Interviewer: The site on phosphoenolpyruvate carboxykinase has a phenylalanine on a helix, open to a partner, with an acidic loop close by. What are the two starting chains?

Designer: The target, possibly one domain of the enzyme, is: MKKLFSVLTDDLEHCFVCDSSPVAIHHIFYGTSNRKKSETYGFLVPLHPYFHTNSDNAIHRGNKQLDLHLKQLAQSYYEENIGTREEFIKEFGRNYL
The binder, a nanobody, starts as: QVQLVESGGGVVQAGGSLRLSCAASGSSFVILTMAWYRQAPGNVRRLVAAIKTASGRTNYEDSVRGRFTISRDNAENTVSLQMNSLKPEDTAIYYCNVISQPRSSFELDVSWGQGTQVTVSS

Backbone model:
């Protein structure tokens, strides 16, 4: 069984934003092809449903500031530890920095 | 929108200490997370320390654990970073970051300070 991990936080049990429970694991780069890449690189954060799916502040309902913030954190990690900006753009389709 | 004012940067000898401060202001909001990031020349901005305001839970980048302490004053909406045992590799621009929710809005605000330079000479 493949275990999910995050390079952005050591805590997968409390919300990245508010520290509350329960949480769902949010794939920072979501969608068909990007979901697996997020799992591979550990671009995952725990989010309380309020920030994930269940409110006007949810990433999946248009919280663009939180969404951009998380993508920028992931890209920063990638460029420091994995590859170049050009490689990131090739893999994820866009520059977020 | 939350406004952030950073202070406390400067030049210090290796082994010295500095305290950074960041005050958040603006119309009625609830601060959820306060953090410090840093960016060294030629590198990307990365997390140094964060604190969740409701729980007080903190987390630190491994390289600063035990030397840096993040703290907050909710009454003043101020976050501080006490930096002890400074090393030349701590030289960077330090940025305050605040995630907040305005009381009159459901949207989160992700705000950044202008940055304050910390230079540690050997």
């Amino acid at each position: 069984m493949k275990k999910l991990f995050s390079v952005l936080t050591d805590d997968l049990e409390h919300c990245f934003v508010c520290d509350s429970s329960p949480v769902a694991i949010h794939h920072i780069f979501y969608g068909t092809s990007n979901r697996k890449k997020s799992e591979t690189y550990g671009f995952l954060v725990p989010l309380h449903p309020y920030f994930h799916t269940n409110s006007d502040n949810a990433i999946h309902r248009g919280n663009k500031q939180l969404d951009l913030h998380l993508k920028q954190l992931a890209q920063s990690y990638y460029e420091e530890n994995i590859g170049t900006r050009e490689e990131f753009i090739k893999e994820f389709g866009r520059n977020y920095l | 929108q939350v406004q952030l004012v950073e202070s406390g940067g400067g030049v210090v000898q290796a082994g010295g200490s500095l305290r950074l401060s960041c005050a958040a202001s603006g119309s009625s909001f609830v601060i959820l997370t306060m953090a410090w990031y840093r960016q060294a020349p030629g590198n990307v901005r990365r997390l140094v320390a964060a604190i969740k305001t409701a729980s007080g839970r903190t987390n630190y980048e491994d390289s600063v654990r035990g030397r840096f302490t993040i703290s907050r004053d909710n009454a003043e909406n101020t976050v501080s970073l006490q930096m002890n045992s400074l090393k030349p590799e701590d030289t960077a621009i330090y940025y305050c970051n605040v995630i907040s929710q305005p009381r009159s809005s459901f949207e989160l605000d992700v705000s950044w300070g202008q940055g304050t330079q910390v230079t540690v000479s050997s």
Both are numbered sequentially along the chain shown, so the nanobody positions don't follow an antibody scheme. The phenylalanine is target F51, and the acidic residue in the loop is target D19. A structure prediction model produces every structure and binding outcome discussed here; none is a laboratory measurement.

Interviewer: How does the starting nanobody meet that surface?

Designer: In the model, binder L32 in CDR1 and L108 in CDR3 both rest against target F51. Binder K52, S55 and R57, all in CDR2, gather around target D19. V110 in CDR3 lies along target Q65 and H69, and framework R46 pairs with target E80. This is the first current lead.

Interviewer: The first variant combines L32F, N97R and I99V. What do those residues touch?

Designer: L32 packs against target V17 and F51. N97 and I99, both in CDR3, make only marginal contact, N97 with target H69 and I99 with target V17 and H69. The modelled interaction gets weaker, so the lead stays. The model doesn't settle on a placement, leaving no new contacts to read. Arginine brings bulk and charge to position 97, which may be a problem, but three mutations arrive together and none can be singled out.

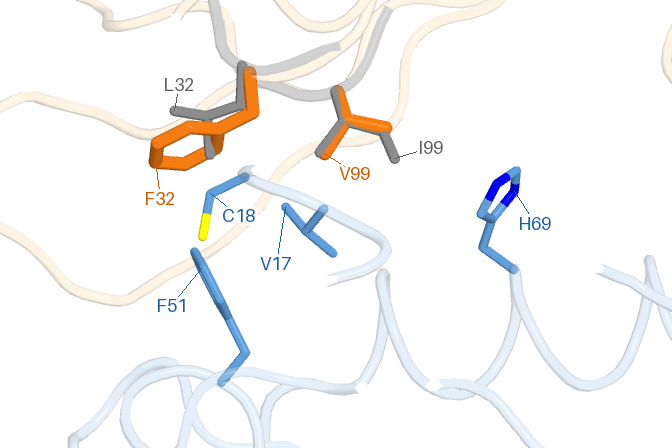
L32F and I99V laid onto the earlier design's pose, near target V17, C18, F51 and H69, with the old side chains gray, the new ones orange and the target's residues blue. Only one of the repeated predictions is pictured each time, with dashes for its possible hydrogen bonds; the text follows the consensus of the predictions, so the two can differ.

Interviewer: Next come N97K and D109R, both in CDR3.

Designer: N97 grazes target H69, and D109 grazes target Q65. Together the mutations are predicted to be harmful, and the lead is kept. Again there is no reliable pose. The pair makes the loop considerably more positive, which may not suit this patch, but the slight starting contacts don't explain the result or separate the two.

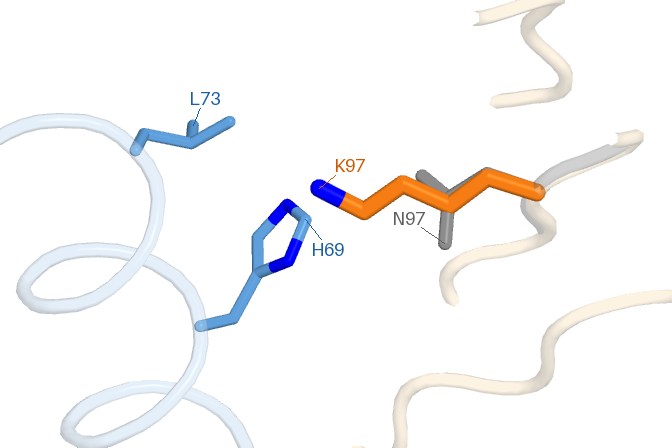
N97K laid onto the earlier design's pose, near target H69 and L73.

Interviewer: What about V110N, on its own?

Designer: V110 packs on target Q65 and H69, and its backbone hydrogen-bonds to Q65. With asparagine the modelled interface deteriorates, and the lead is unchanged. The new contacts can't be read with confidence. Asparagine is close to valine in size but polar, so a likely reason is poorer nonpolar packing.

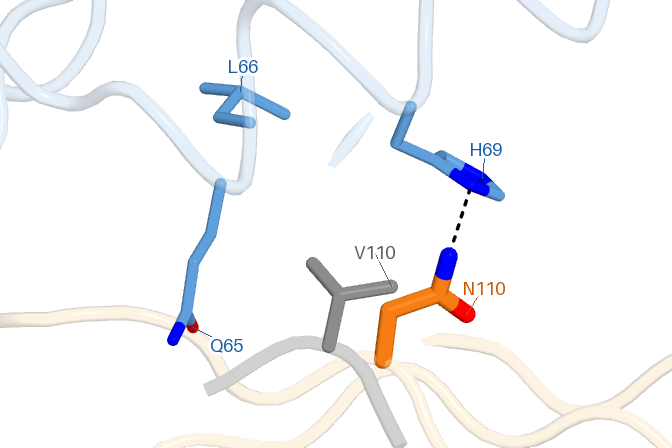
V110N near target Q65, L66 and H69.

Interviewer: Then R57M, F106L and E107K together?

Designer: R57 forms a salt bridge with target D19. F106 packs on target D56, and the backbones of F106 and E107 both hydrogen-bond to target N57. The combination is predicted to be damaging and is dropped. No dependable arrangement emerges. Methionine can't form the salt bridge with D19, a plausible part of the loss, though the other two mutations could contribute as much.

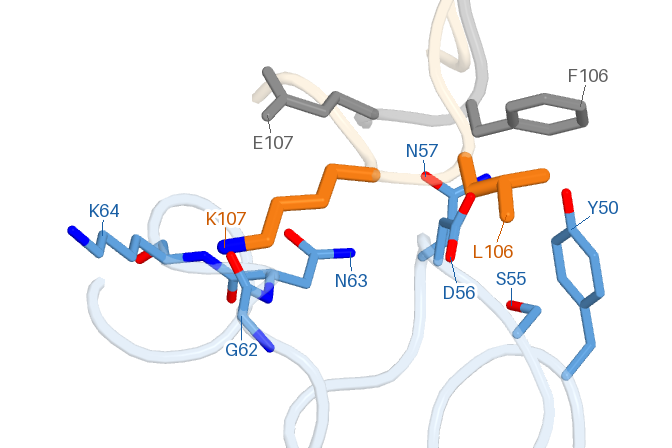
F106L and E107K laid onto the earlier design's pose, near target Y50, S55, D56, N57, G62, N63 and K64.

Interviewer: K52T comes with N97R. What is at stake there?

Designer: K52 reaches the backbone of target F16 with a hydrogen bond, packs on F16, V17 and D19, and forms a salt bridge with D19. N97 still only brushes target H69. The modelled interaction weakens, and the lead remains in place. The predicted pose is too uncertain to interpret. Threonine is shorter and uncharged, so it may give up much of lysine's contact, but N97R is a second possible cause.

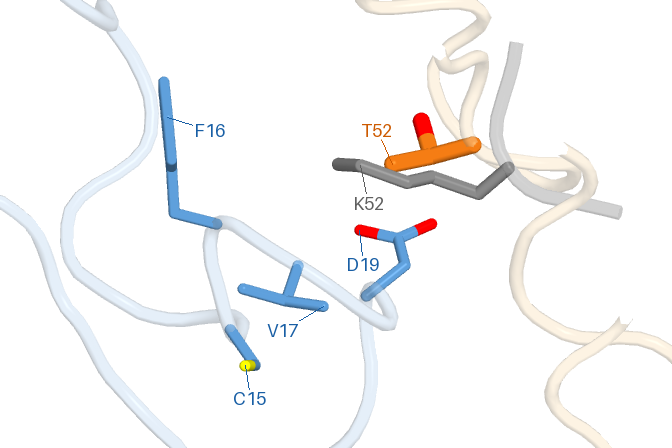
K52T near target C15, F16, V17 and D19.

Interviewer: Now L32F returns, this time alone.

Designer: The leucine sits on target V17 and F51. Here the mutation is predicted to be advantageous, and the variant becomes the current lead. F32 keeps both contacts and adds target C18. The larger aromatic ring probably covers more of this nonpolar patch. It also suggests that the trouble in the first combination came from its companions, or from how the three act together.

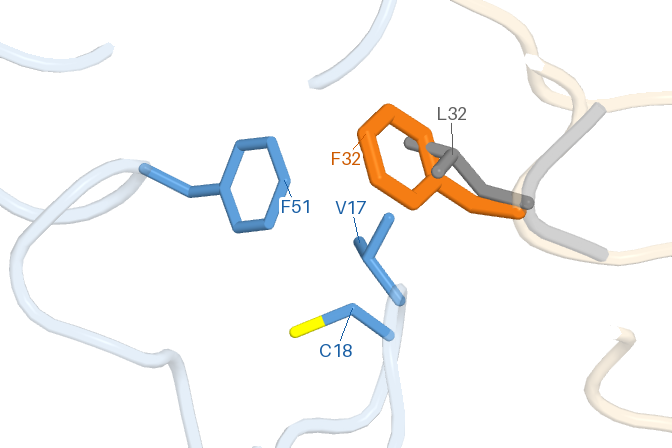
L32F near target V17, C18 and F51.

Interviewer: What does K52Y do in that lead?

Designer: It replaces the lysine that bonds to the F16 backbone and pairs with target D19. The mutation is predicted to be tolerated, with the outcome about level, so K52 stays in the lead. Y52 keeps the hydrogen bond and the packing on F16, V17 and D19, and adds C18, but has no salt bridge. Broader aromatic contact may offset the lost charge pairing.

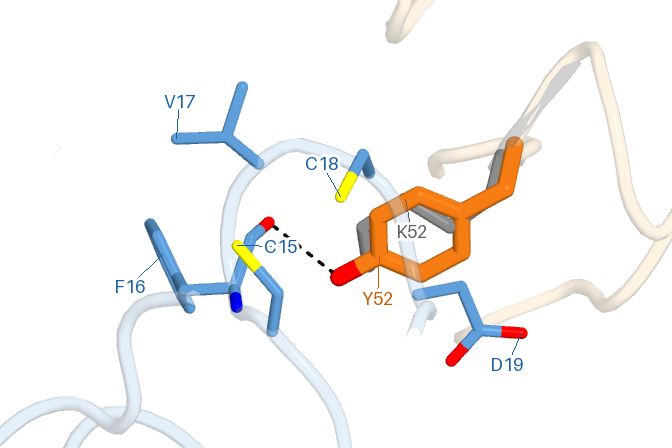
K52Y near target C15, F16, V17, C18 and D19.

Interviewer: And D109H?

Designer: D109 has only a marginal contact with target Q65. The modelled interface improves, and D109H is carried forward. H109 now packs on Q65. Histidine's larger side chain may help, as may removal of aspartate's negative charge; this variant can't tell the two apart.

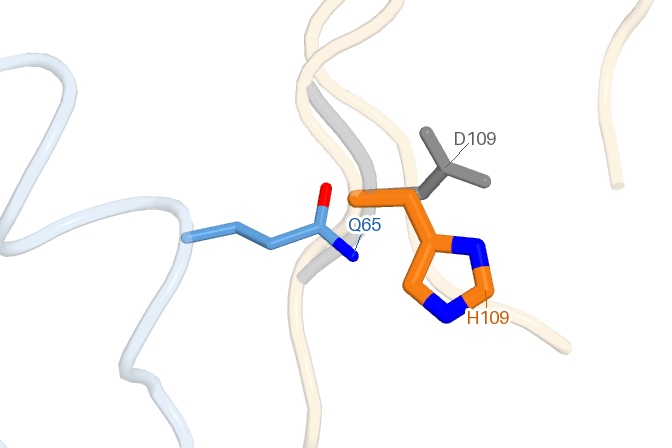
D109H near target Q65.

Interviewer: The next variant has F32W, K52Y and F106W. Where do those three start?

Designer: In this lead F32 packs on target V17, C18 and F51. K52 bonds to the F16 backbone and packs on V17 and D19, while F106 packs on target Y50. The modelled interaction gets stronger, and all three mutations enter the lead. W32 keeps its partners, Y52 gains F16 and C18, and W106 moves from Y50 to target G62. More aromatic surface is a reasonable explanation, but the gain belongs to the set.

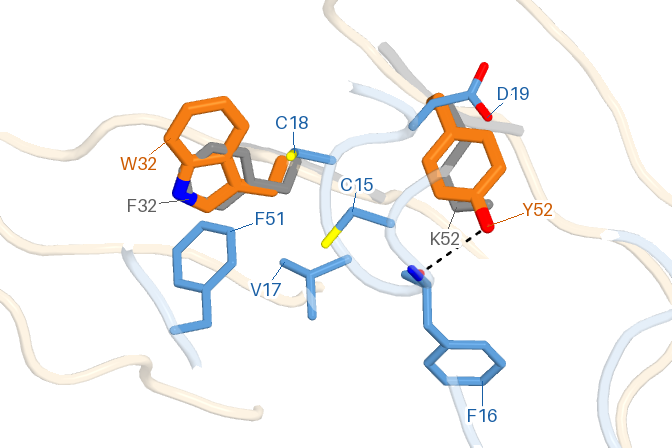
F32W and K52Y near target C15, F16, V17, C18, D19 and F51.

Interviewer: What of Y52R, W106F and H109F?

Designer: Y52 packs on target F16, V17, C18 and D19 and bonds to the F16 backbone; W106 touches G62, and H109 touches Q65. Together the mutations are predicted to be harmful, so the lead holds. R52 keeps the hydrogen bond but packs only on D19. F106 reaches Y50 and G62, and F109 stays on Q65. The lost packing around position 52 may matter, since arginine lacks tyrosine's aromatic ring, but the blame can't be assigned.

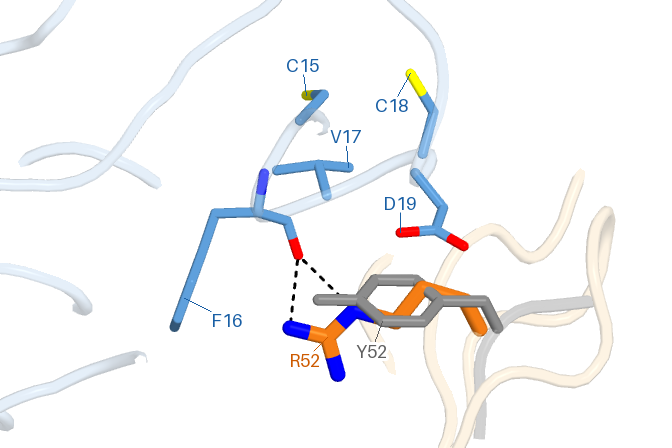
Y52R near target C15, F16, V17, C18 and D19.

Interviewer: S55G and N97I are paired next.

Designer: S55 hydrogen-bonds to target D19 and packs against it, while N97 barely reaches H69. The modelled interface deteriorates severely, and neither mutation is kept. The model gives no trustworthy new contacts. Glycine has no side chain to bond with D19, which probably hurts, but N97I could share the responsibility.

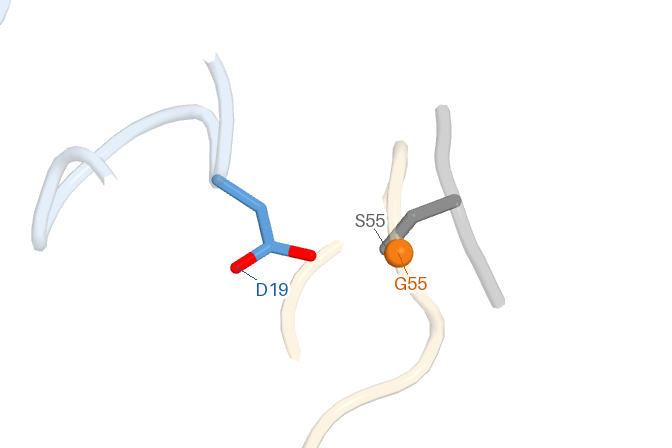
S55G near target D19.

Interviewer: L108H changes a single CDR3 residue. What surrounds it?

Designer: L108 packs on target V17, F51, N63 and L66, with a backbone hydrogen bond to N63. The mutation is predicted to be highly damaging, and leucine stays. No clear pose replaces the old one. A polar histidine is probably a poor match for the nonpolar surface of F51 and L66.

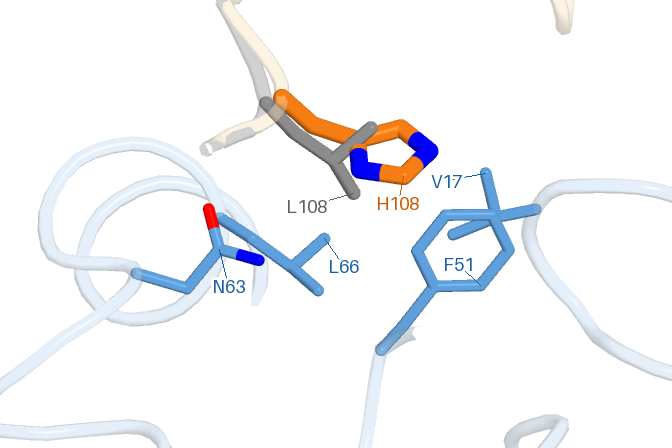
L108H laid onto the earlier design's pose, near target V17, F51, N63 and L66.

Interviewer: And W32T, at the CDR1 position?

Designer: W32 packs on target V17, C18 and F51. With threonine the modelled interaction becomes far weaker, so the lead keeps tryptophan. T32 gains a hydrogen bond to the V17 backbone but packs only on V17. That bond apparently doesn't repay the lost contact with C18 and F51, which a small side chain can't cover as well.

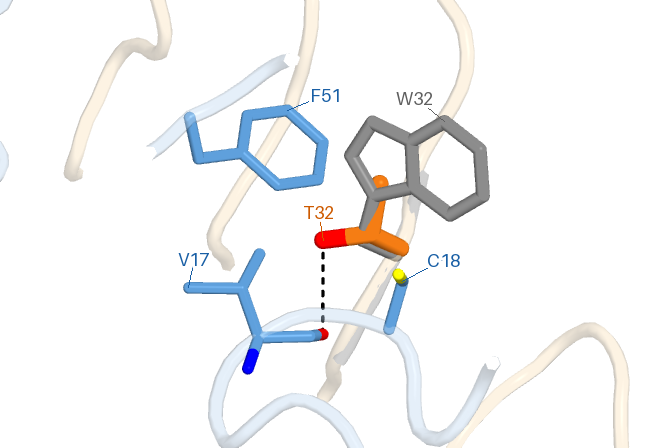
W32T near target V17, C18 and F51.

Interviewer: Q101I is also a single mutation.

Designer: In this lead Q101 makes only slight contact with target F51. Even so, isoleucine is predicted to be severely harmful, and Q101 is retained. The new placement is unresolved. Glutamine's polarity may matter here, but the contacts don't explain so large a loss.

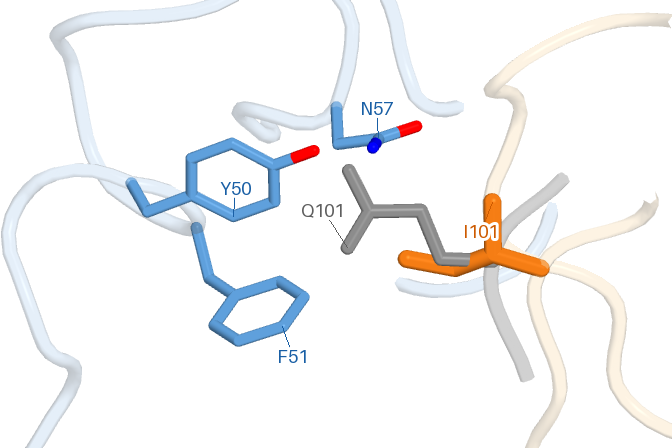
Q101I near target Y50, F51 and N57.

Interviewer: Now W32F and L108I together.

Designer: W32 covers V17, C18 and F51; L108 covers V17, F51, N63 and L66. The pair is predicted to be helpful and becomes the current lead. F32 stays on V17 and F51. I108 keeps F51, N63 and L66, and its backbone bonds to both N63 and G62. W106 loses its contact with G62. Both replacements remain nonpolar, which suits the patch, but the improvement can't be divided between them.

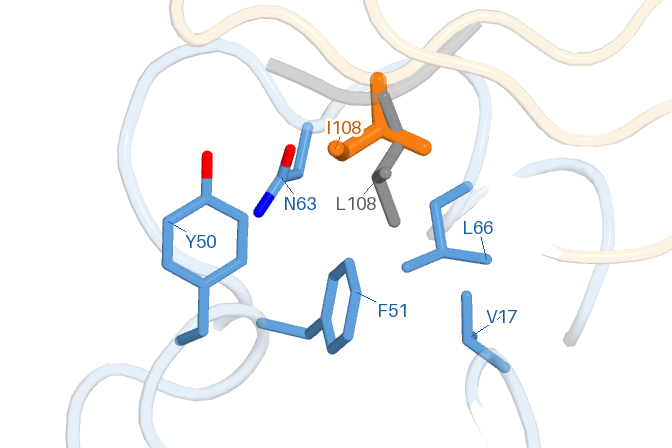
L108I near target V17, Y50, F51, N63 and L66.

Interviewer: What happens with H109A?

Designer: H109 packs on target Q65. Shortening it to alanine is predicted to be harmless, with no clear change, so the lead keeps histidine. A109 barely touches Q65. Histidine's contact therefore seems to contribute little, and the earlier gain from D109H may owe more to removing aspartate.

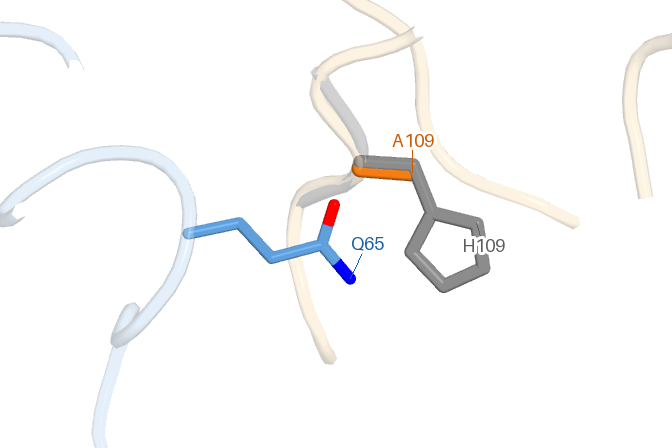
H109A near target Q65.

Interviewer: Which design finishes as the overall best?

Designer: The lead with W32F and L108I. Relative to the start it carries L32F, K52Y, F106W, L108I and D109H, and its predicted binding is far better.
The final sequence is: QVQLVESGGGVVQAGGSLRLSCAASGSSFVIFTMAWYRQAPGNVRRLVAAIYTASGRTNYEDSVRGRFTISRDNAENTVSLQMNSLKPEDTAIYYCNVISQPRSSWEIHVSWGQGTQVTVSS

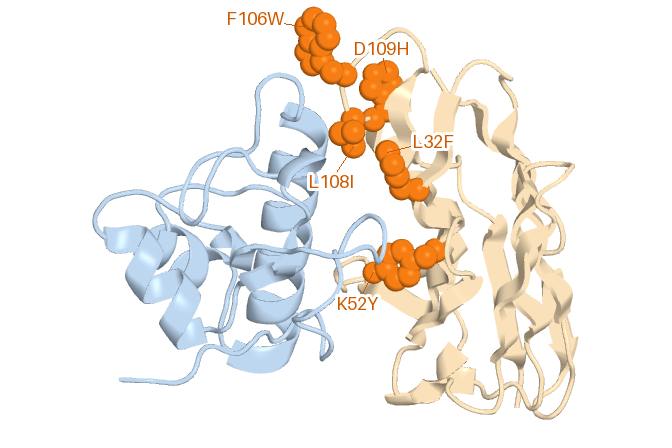
The whole final complex, with the target pale blue, the binder pale orange and the side chains that differ from the start shown as orange spheres.

Interviewer: So what does this target want from a binder?

Designer: The predictions favor a nonpolar center with polar and charged contacts around it. Position 32 needs an aromatic side chain over target V17 and F51; phenylalanine beats leucine, and threonine is a poor substitute. Position 108 favors leucine or isoleucine against F51 and L66, not histidine. Valine at 110 is preferred to asparagine beside Q65 and H69.

Around target D19, tyrosine or lysine works at 52. Keeping S55 and R57 is sensible, since they hydrogen-bond and pair with that acid, though their replacements were only modelled alongside other mutations. Keep Q101 too: in the final model it bonds to target Y50, yet the size of its effect remains unexplained.

At 109, histidine is favored over aspartate, and alanine does about as well as histidine. Tryptophan at 106 belongs to a successful set, but its own share is unknown. Be cautious about replacing N97: every variant that does so is predicted to be worse, but always with another mutation present. Above all, avoid putting small or polar side chains where the binder covers F51.